User: The target is a MADF domain-containing protein.

Target sequence: MEWSSEVIMEFLDLYEGEPVIWNQHHKDRNQVYDAWKRIQNKISIECSLKELKKKKENLMATYRKLAMKVKNSSRSGAGTCEVYKPEWFAYDKMASFLNTVYTPRETKTTEVMVISY

Starting antibody Fv: VH: EVQLLESGGGLVQPGGSLRLSCAASGFTSSNDIMSWVRQAPGKGLEWVSSIMIGSGSTYYADSVKGRFTISRDNSKNTLYLQMNSLRAEDTAVYYCARDNWGWTPSEESEHVWGQGTTVTVSS VL: QAVLTQPASLSASPGASASLTCTLRSGLSVLRFQIYWYQQKPGSPPQYLLRYQSDSDKQQGSGVPSRFSGSKDASANAGILLISGLQSEDEADYYCMIWRLLRWVFGGGTKLTVL

Predicted starting complex, target first:
Amino acid sequence: MEWSSEVIMEFLDLYEGEPVIWNQHHKDRNQVYDAWKRIQNKISIECSLKELKKKKENLMATYRKLAMKVKNSSRSGAGTCEVYKPEWFAYDKMASFLNTVYTPRETKTTEVMVISY
Amino acid sequence: EVQLLESGGGLVQPGGSLRLSCAASGFTSSNDIMSWVRQAPGKGLEWVSSIMIGSGSTYYADSVKGRFTISRDNSKNTLYLQMNSLRAEDTAVYYCARDNWGWTPSEESEHVWGQGTTVTVSS
Amino acid sequence: QAVLTQPASLSASPGASASLTCTLRSGLSVLRFQIYWYQQKPGSPPQYLLRYQSDSDKQQGSGVPSRFSGSKDASANAGILLISGLQSEDEADYYCMIWRLLRWVFGGGTKLTVL
């Protein structure tokens, strides 16, 4: 079922509060499981852990596409273009805590730099 | 084991400002939610504002949005509620509350309420 | 339309049981929410009693007697606080609460009188 924008924003706030899921290099599987269970307990819709994880993957896919479009628009600076500004309601929220993890720091390398905390 | 103590209440004129404090003794964790709940004389409980300790995300009741600001000083383990543009209907006892959204049965955190601090808004 | 509806008052005799209801608005299902319960005596802050999601997912507050218990009535779309073996100190206001969209939503409260 499609989540409302309000439930999506709720999820992102809960998810941000669980950095063991998105911002740790050496994760304890029990800590990650407990983090997902905490999100499940607080979110306003009934959903399984599998559904929560699937929704996270979908949101991340959308975020990554938009973040790349922003990055590419800022690098095309032959002194002309406006930087692309995504209109997706969740973009700014996701960027506020994920841009240091999923934004490459150096554009000349083919490596994806994932920064875990 | 965790105790919450509110302070900063008092008498203020309409349009005035106050800052409430809630000192927490004991540890708070990144999965705590800290809230302000108020109760007008002879009335029920009304949620005012919350902050998620881990993310720093803040939430406000519609009746206070734009006038009140919740914040926290991690170094002092203290929760604040900055109240601006106060109105007579803001007159209430203000409680600080902590919720831990823990999953494991061995969690020590429970819903904890402070003793309250009284705010009176009148001319 | 109130999100949570509680009867304004309820009376019961010492030693009897009281069943306090917390009814969710049409469009919300009680089965989807953890129901939190608080007790408040005059001049005192609220005190956490318990939360109830299901018989396998519930929590009793520290020091809260086992005669306080939670349940749900799906056909009435209501959370239930059951107090058995009523004592005079159980005379208080009782509030239910749910989390919804990361906001606390309280019921209007029920004044329980023990006659």

Reply: Every structure and binding effect here is a computed prediction, not a measurement.

User: Numbering each chain sequentially, how does the VH Trp101 to Glu variant stack up against the starting design?

Reply: Behind it in predicted binding. The CDR-H3 tryptophan rests against target Leu14, Arg38 and Lys42, while the variant has no reliable pose. A negative charge apparently cannot replace the broad ring, even beside two basic residues.

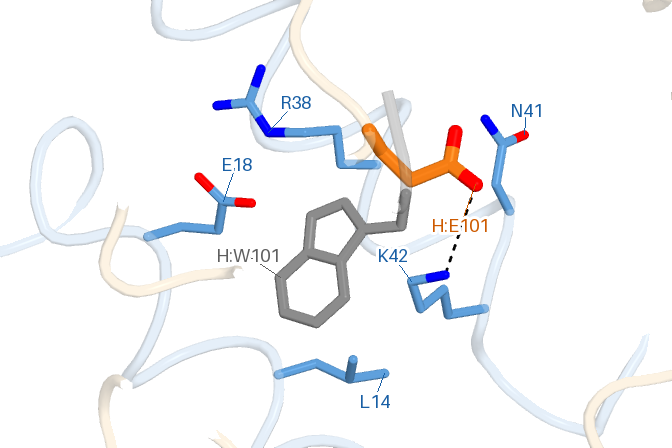
VH Trp101 to Glu, with the old side chain gray, the new one orange, and target residues including Leu14, Arg38 and Lys42 blue. The close-ups each come from a single predicted structure, whose polar contacts are dashed; the text follows the consensus of the predictions, so the two can differ.

User: Should I expect VH Trp103 to Tyr to leave binding intact, or change it?

Reply: Expect it to stay about the same. Tryptophan covers target Asp34, Lys37 and Arg38, and tyrosine only Lys37, so a smaller ring seems sufficient. The starting design remains the current lead.

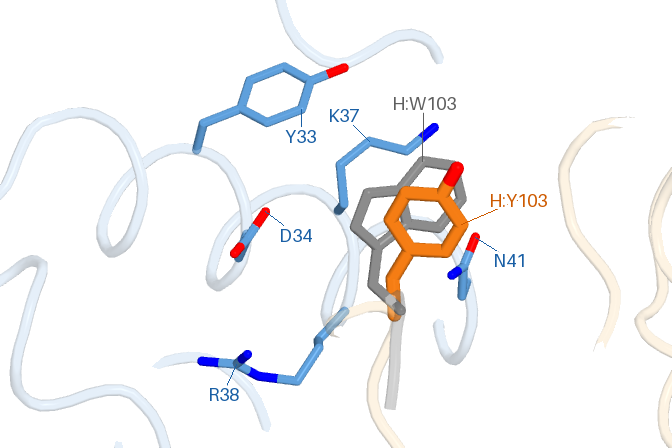
VH Trp103 to Tyr beside target Asp34, Lys37 and Arg38.

User: With VL Leu102 to Tyr, would the binder hold on more firmly?

Reply: No, less firmly, by prediction. This CDR-L3 leucine lies against target Glu10, Asp13 and Leu14, and its backbone hydrogen-bonds to Glu10. The variant cannot be placed confidently; perhaps tyrosine is too bulky for this helical surface.

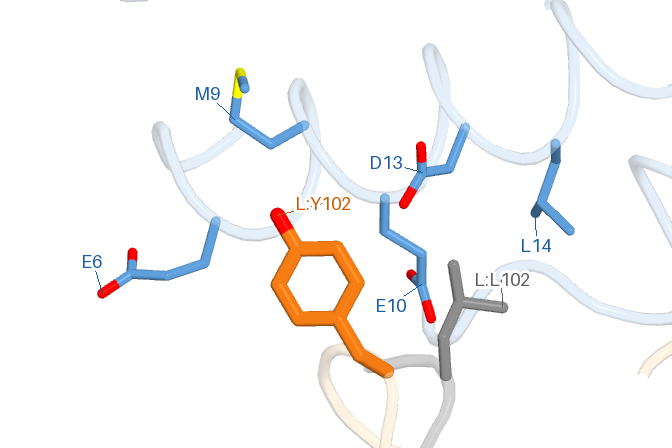
VL Leu102 to Tyr beside target Glu10, Asp13 and Leu14.

User: Would a variant combining VH Ser57 to Gly and VL Leu102 to Val be preferred?

Reply: No, the current lead is predicted to bind better. In CDR-H2, Ser57 hydrogen-bonds to target Asp13 and Lys93. Glycine lacks its hydroxyl and valine has less reach than leucine, but no dependable pose emerges and either mutation could be responsible.

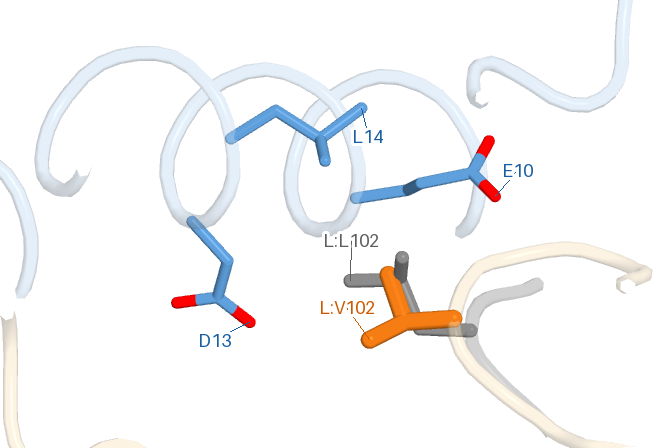
VL Leu102 to Val, overlaid on the earlier pose, with target Glu10, Asp13 and Leu14.

User: How does VH Ser55 to Asn compare with the current lead?

Reply: It trails in modelled binding. This CDR-H2 serine sits against target Glu16. The larger amide may fit poorly, though the variant's placement is too uncertain to tell.

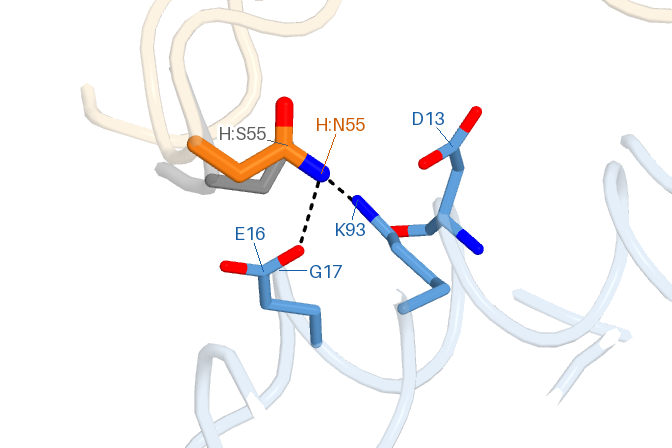
VH Ser55 to Asn near target Glu16 and Gly17.

User: Is VL Gln34 to Leu likely to change binding?

Reply: Yes, for the worse, the predictions say. The CDR-L1 glutamine only grazes target Asn41, and the variant finds no convincing pose. So faint a contact does not explain the loss.

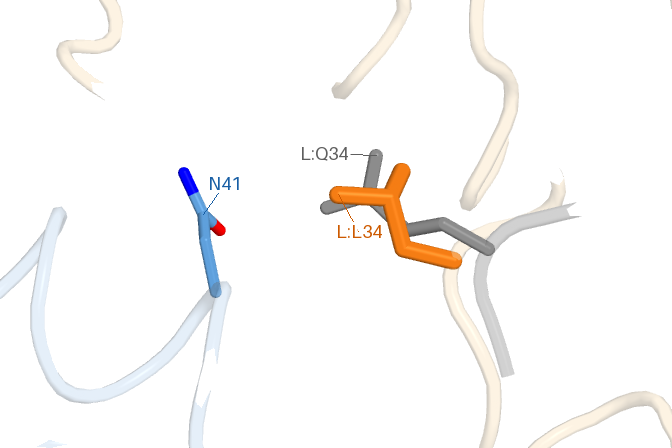
VL Gln34 to Leu near target Asn41.

User: Would VL Tyr36 to Trp give a firmer hold?

Reply: No, the predicted hold is about as firm as before. Tyrosine hydrogen-bonds to target Lys42, which tryptophan merely brushes, suggesting that this bond is dispensable. The current lead keeps tyrosine.

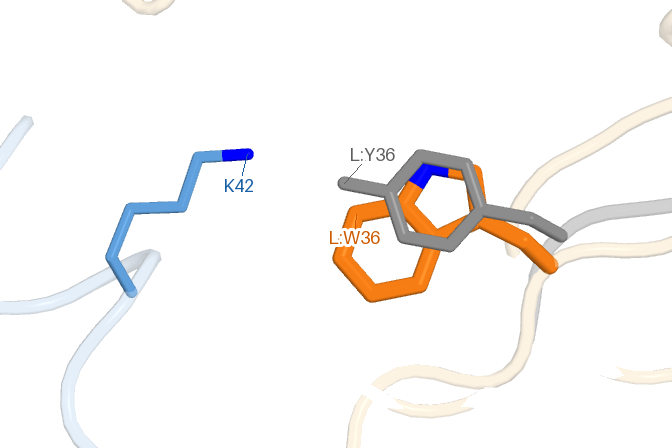
VL Tyr36 to Trp beside target Lys42.

User: Would VH Ser55 to Leu with VL Leu102 to Tyr be preferable for engaging the target?

Reply: No, computed binding favors the current lead. The serine meets target Glu16 and the original leucine meets target Glu10, Asp13 and Leu14, but the variant's contacts are unresolved. The tyrosine already does harm alone, so the effect of VH Leu55 is unknown.

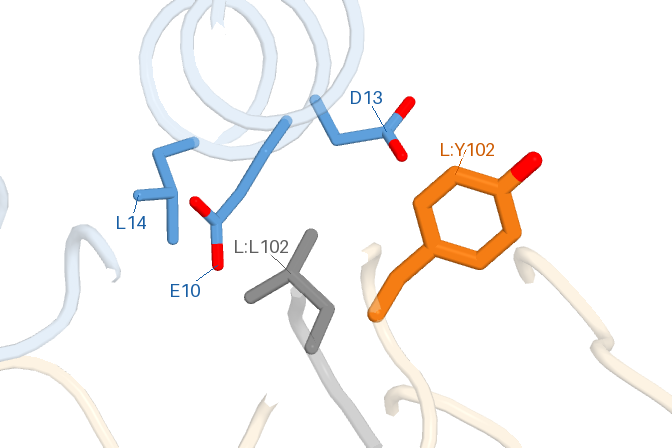
VL Leu102 to Tyr with target Glu10, Asp13 and Leu14.

User: Where does VH Met52 to Val plus VH Tyr59 to Lys stand?

Reply: Behind the current lead in predicted binding. In CDR-H2, Met52 contacts target Asp13 and Leu14, while Tyr59 both touches and hydrogen-bonds to that aspartate. Lysine could in principle pair with the acid, yet no trustworthy pose results. Lost packing at either position might be the cause.

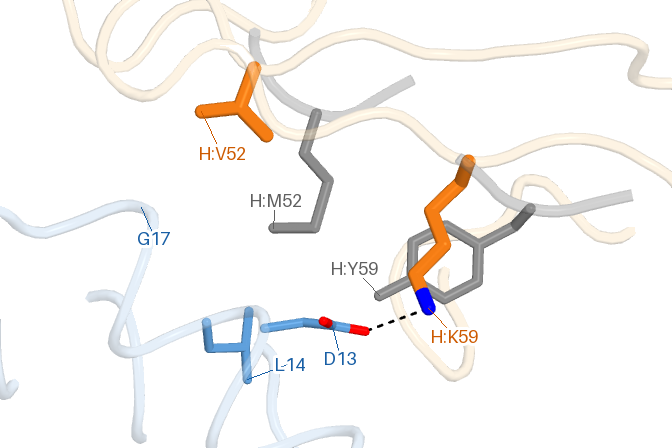
VH Met52 to Val and VH Tyr59 to Lys near target Asp13 and Leu14.

User: Does VL Leu101 to Thr leave binding intact?

Reply: No, it is expected to weaken it. This CDR-L3 leucine nestles against target Glu6 and Val7, with backbone hydrogen bonds to target Glu10 and Ser44. The variant's pose is uncertain, but shorter, more polar threonine plausibly gives up useful hydrophobic contact.

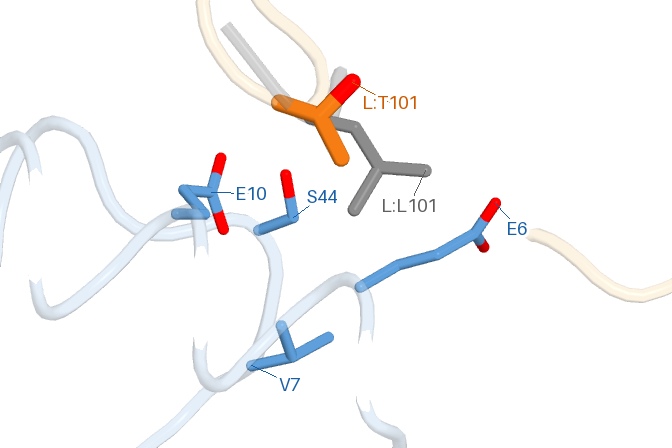
VL Leu101 to Thr, overlaid on the earlier pose, with target Glu6, Val7, Glu10 and Ser44.

User: With VL Arg32 to Lys, would the binder grip more firmly?

Reply: Yes, more firmly, by prediction. The CDR-L1 arginine touches target Glu46 and hydrogen-bonds to the backbone of target Ser44. Lysine keeps the charge and the Glu46 contact but drops the bond, so the contacts do not explain the gain. This variant becomes the current lead.

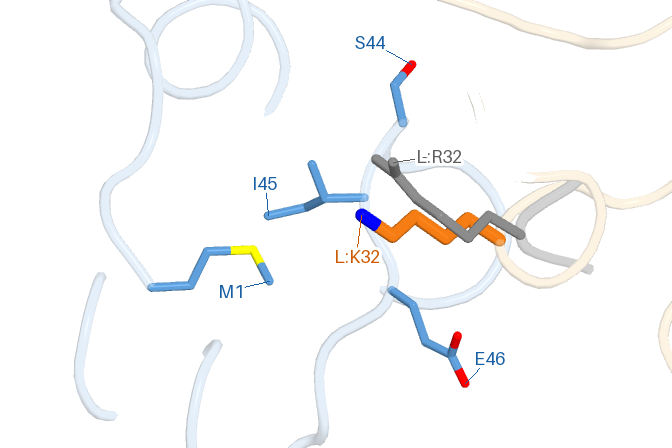
VL Arg32 to Lys beside target Ser44, Ile45 and Glu46.

User: Would adding VH Ser57 to Arg be preferred over that lead?

Reply: Yes, it is predicted to bind far better. In that lead, serine only skims target Asp13, Glu16 and Lys93. Arginine packs against both acids, forms salt bridges with them and hydrogen-bonds to target Ser96. Its reach and positive charge seem to suit this acidic patch enough to outweigh the like charge of nearby Lys93. The mutation is carried forward.

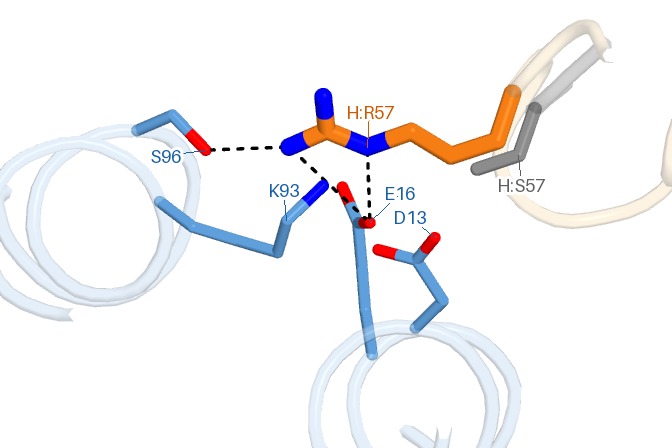
VH Ser57 to Arg among target Asp13, Glu16, Lys93 and Ser96.

User: How does VL Gln34 to Phe stack up?

Reply: Far behind in modelled binding. In the current lead, glutamine hydrogen-bonds to both the side chain and backbone of target Asn41, whereas phenylalanine can only lean on it. The pose shifts, and VH Arg57 loses its packing with target Asp13, its bridge to Glu16 and its bond to Ser96. Since leucine also does worse, the polar amide probably matters.

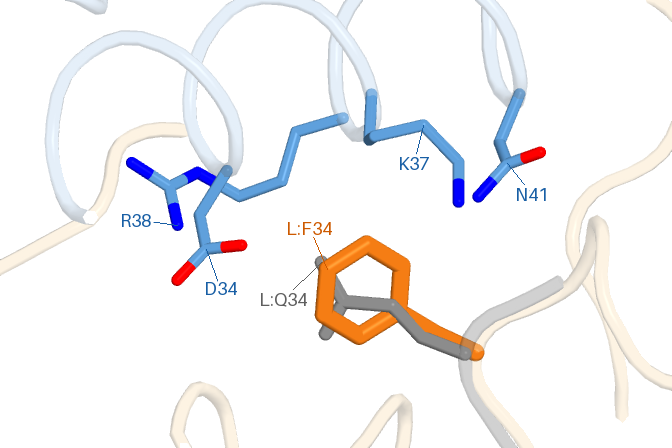
VL Gln34 to Phe, with the old binder overlaid on the new pose, near target Arg38 and Asn41.

User: Should I expect VH Ser55 to Gly to alter binding?

Reply: Yes, expect it to be much worse. Serine rests on target Glu16, and the glycine variant has no reliable placement. Larger asparagine also loses ground, so serine's particular size or its effect on loop shape may be important.

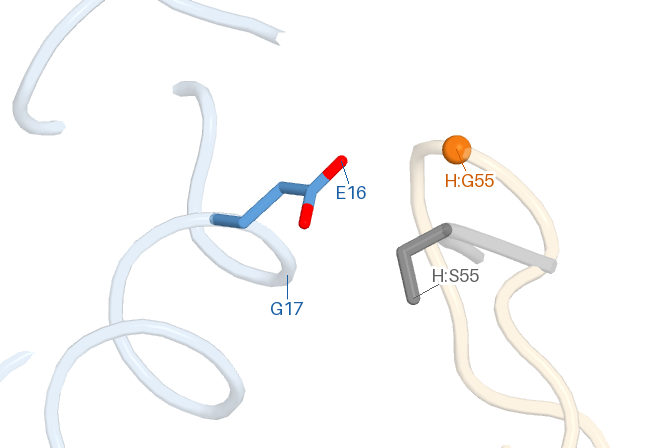
VH Ser55 to Gly near target Glu16 and Gly17.

User: Would VH Gly102 to Leu tighten the hold?

Reply: No, the computed hold is far weaker. The CDR-H3 glycine lightly touches target Arg38 and Asn41, while leucine makes no consistent contact. VH Trp101 loses target Arg38, and VH Arg57 trades its packing and salt bridge with target Asp13 for contact with Lys93. VL Lys32 gains hydrogen bonds to the target backbone at Gln40 and Ile43, apparently too little to compensate. Bulk here may unsettle the wider interface.

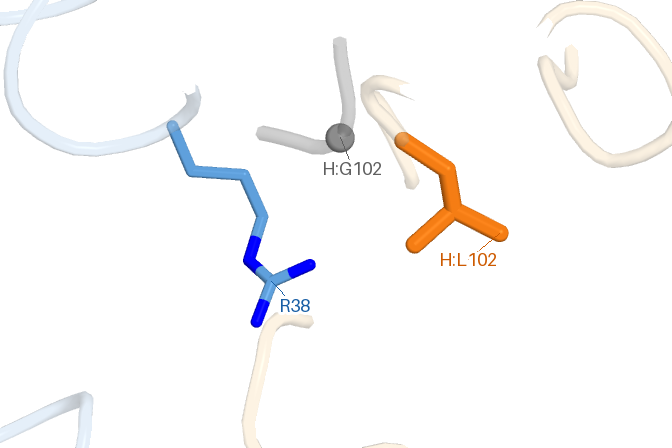
VH Gly102 to Leu near target Arg38.

User: Would VH Asn31 to His together with VH Trp103 to Tyr be favored over the current lead?

Reply: Yes, the pair is predicted to bind better. In CDR-H1, asparagine simply contacts target Arg38, whereas histidine packs against and hydrogen-bonds to both Glu18 and Arg38. Tyrosine keeps target Lys37 and Arg38 but gives up Tyr33 and Asp34, and VL Leu101 gains packing with target Glu10. The tyrosine alone is neutral in the starting design, which points toward histidine, though no variant isolates it. Both mutations join the current lead.

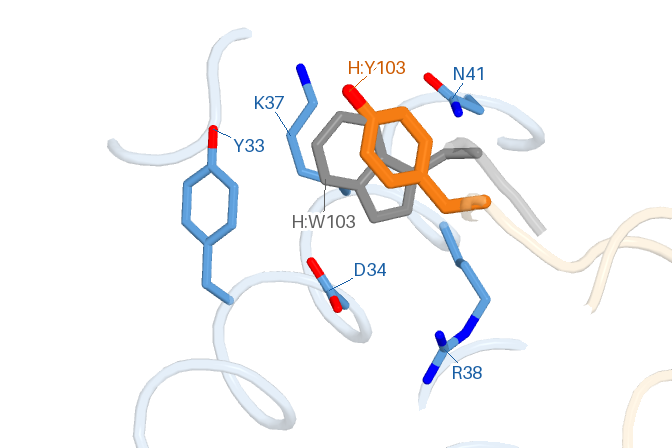
VH Trp103 to Tyr beside target Tyr33, Asp34, Lys37 and Arg38.

User: How does VH Arg57 to Tyr measure up against that lead?

Reply: Far behind it in predicted binding. Tyrosine lies against target Asp13, Glu16 and Lys93 and hydrogen-bonds to the latter two, but both salt bridges and the Ser96 bond disappear. VH Ser55 also loses its packing with target Glu16, as does VL Leu101 with target Glu10. Neutral contacts seem a poor substitute for charge pairing here, and arginine stays.

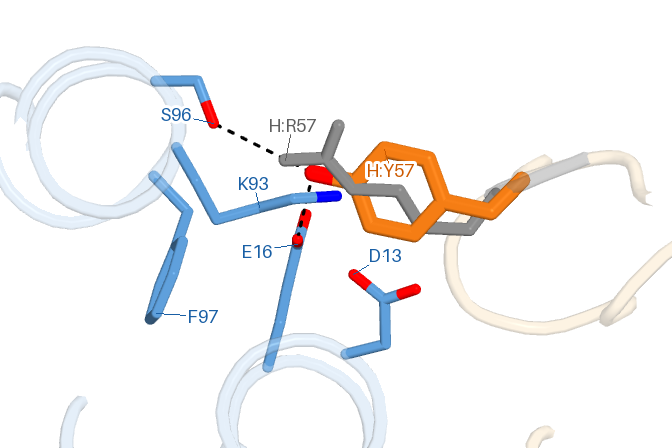
VH Arg57 to Tyr among target Asp13, Glu16, Lys93 and Ser96.

User: Which design is best overall?

Reply: The one carrying VH Asn31 to His, VH Ser57 to Arg, VH Trp103 to Tyr and VL Arg32 to Lys. It is predicted to bind far better than the start, with a confidently modelled interface.

Final sequence: VH: EVQLLESGGGLVQPGGSLRLSCAASGFTSSHDIMSWVRQAPGKGLEWVSSIMIGSGRTYYADSVKGRFTISRDNSKNTLYLQMNSLRAEDTAVYYCARDNWGYTPSEESEHVWGQGTTVTVSS VL: QAVLTQPASLSASPGASASLTCTLRSGLSVLKFQIYWYQQKPGSPPQYLLRYQSDSDKQQGSGVPSRFSGSKDASANAGILLISGLQSEDEADYYCMIWRLLRWVFGGGTKLTVL

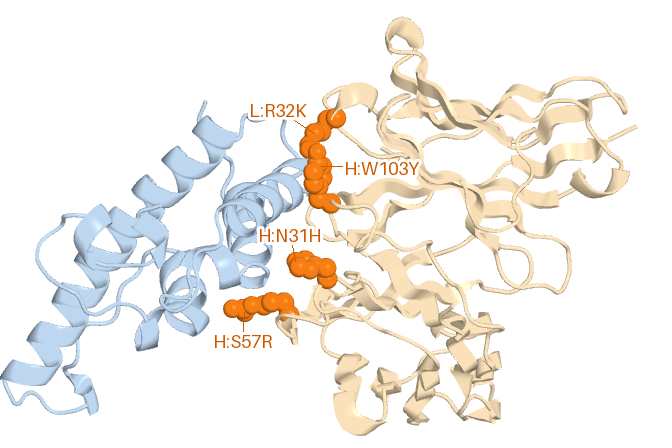
The whole final complex, with the target pale blue, the binder pale orange and the mutated side chains as orange spheres.

User: What does this target want from a binder?

Reply: The predictions favor a long, positive side chain at VH 57, where arginine bridges target Asp13 and Glu16, flanked by VH Ser55 and Tyr59. Around target Lys37, Arg38 and Lys42 they favor aromatic rings: VH Trp101, and either tyrosine or tryptophan at VH 103, with glycine between them. In the final model, VH His31 hydrogen-bonds to target Glu18 and Arg38, VH Glu107 pairs with that arginine, and VL Tyr36 and Trp99 meet target Lys42.

They also favor leucines at VL 101 and 102 along the target helix from Glu6 to Leu14, and polar glutamine at VL 34. Lysine is preferred to arginine at VL 32, where it ends up hydrogen-bonding to the target backbone at Gln40, Asn41 and Ile43.

The predictions argue against an acid at VH 101, bulk at VH 102, tyrosine at VH 57, asparagine or glycine at VH 55, hydrophobic residues at VL 34, threonine at VL 101 and tyrosine at VL 102.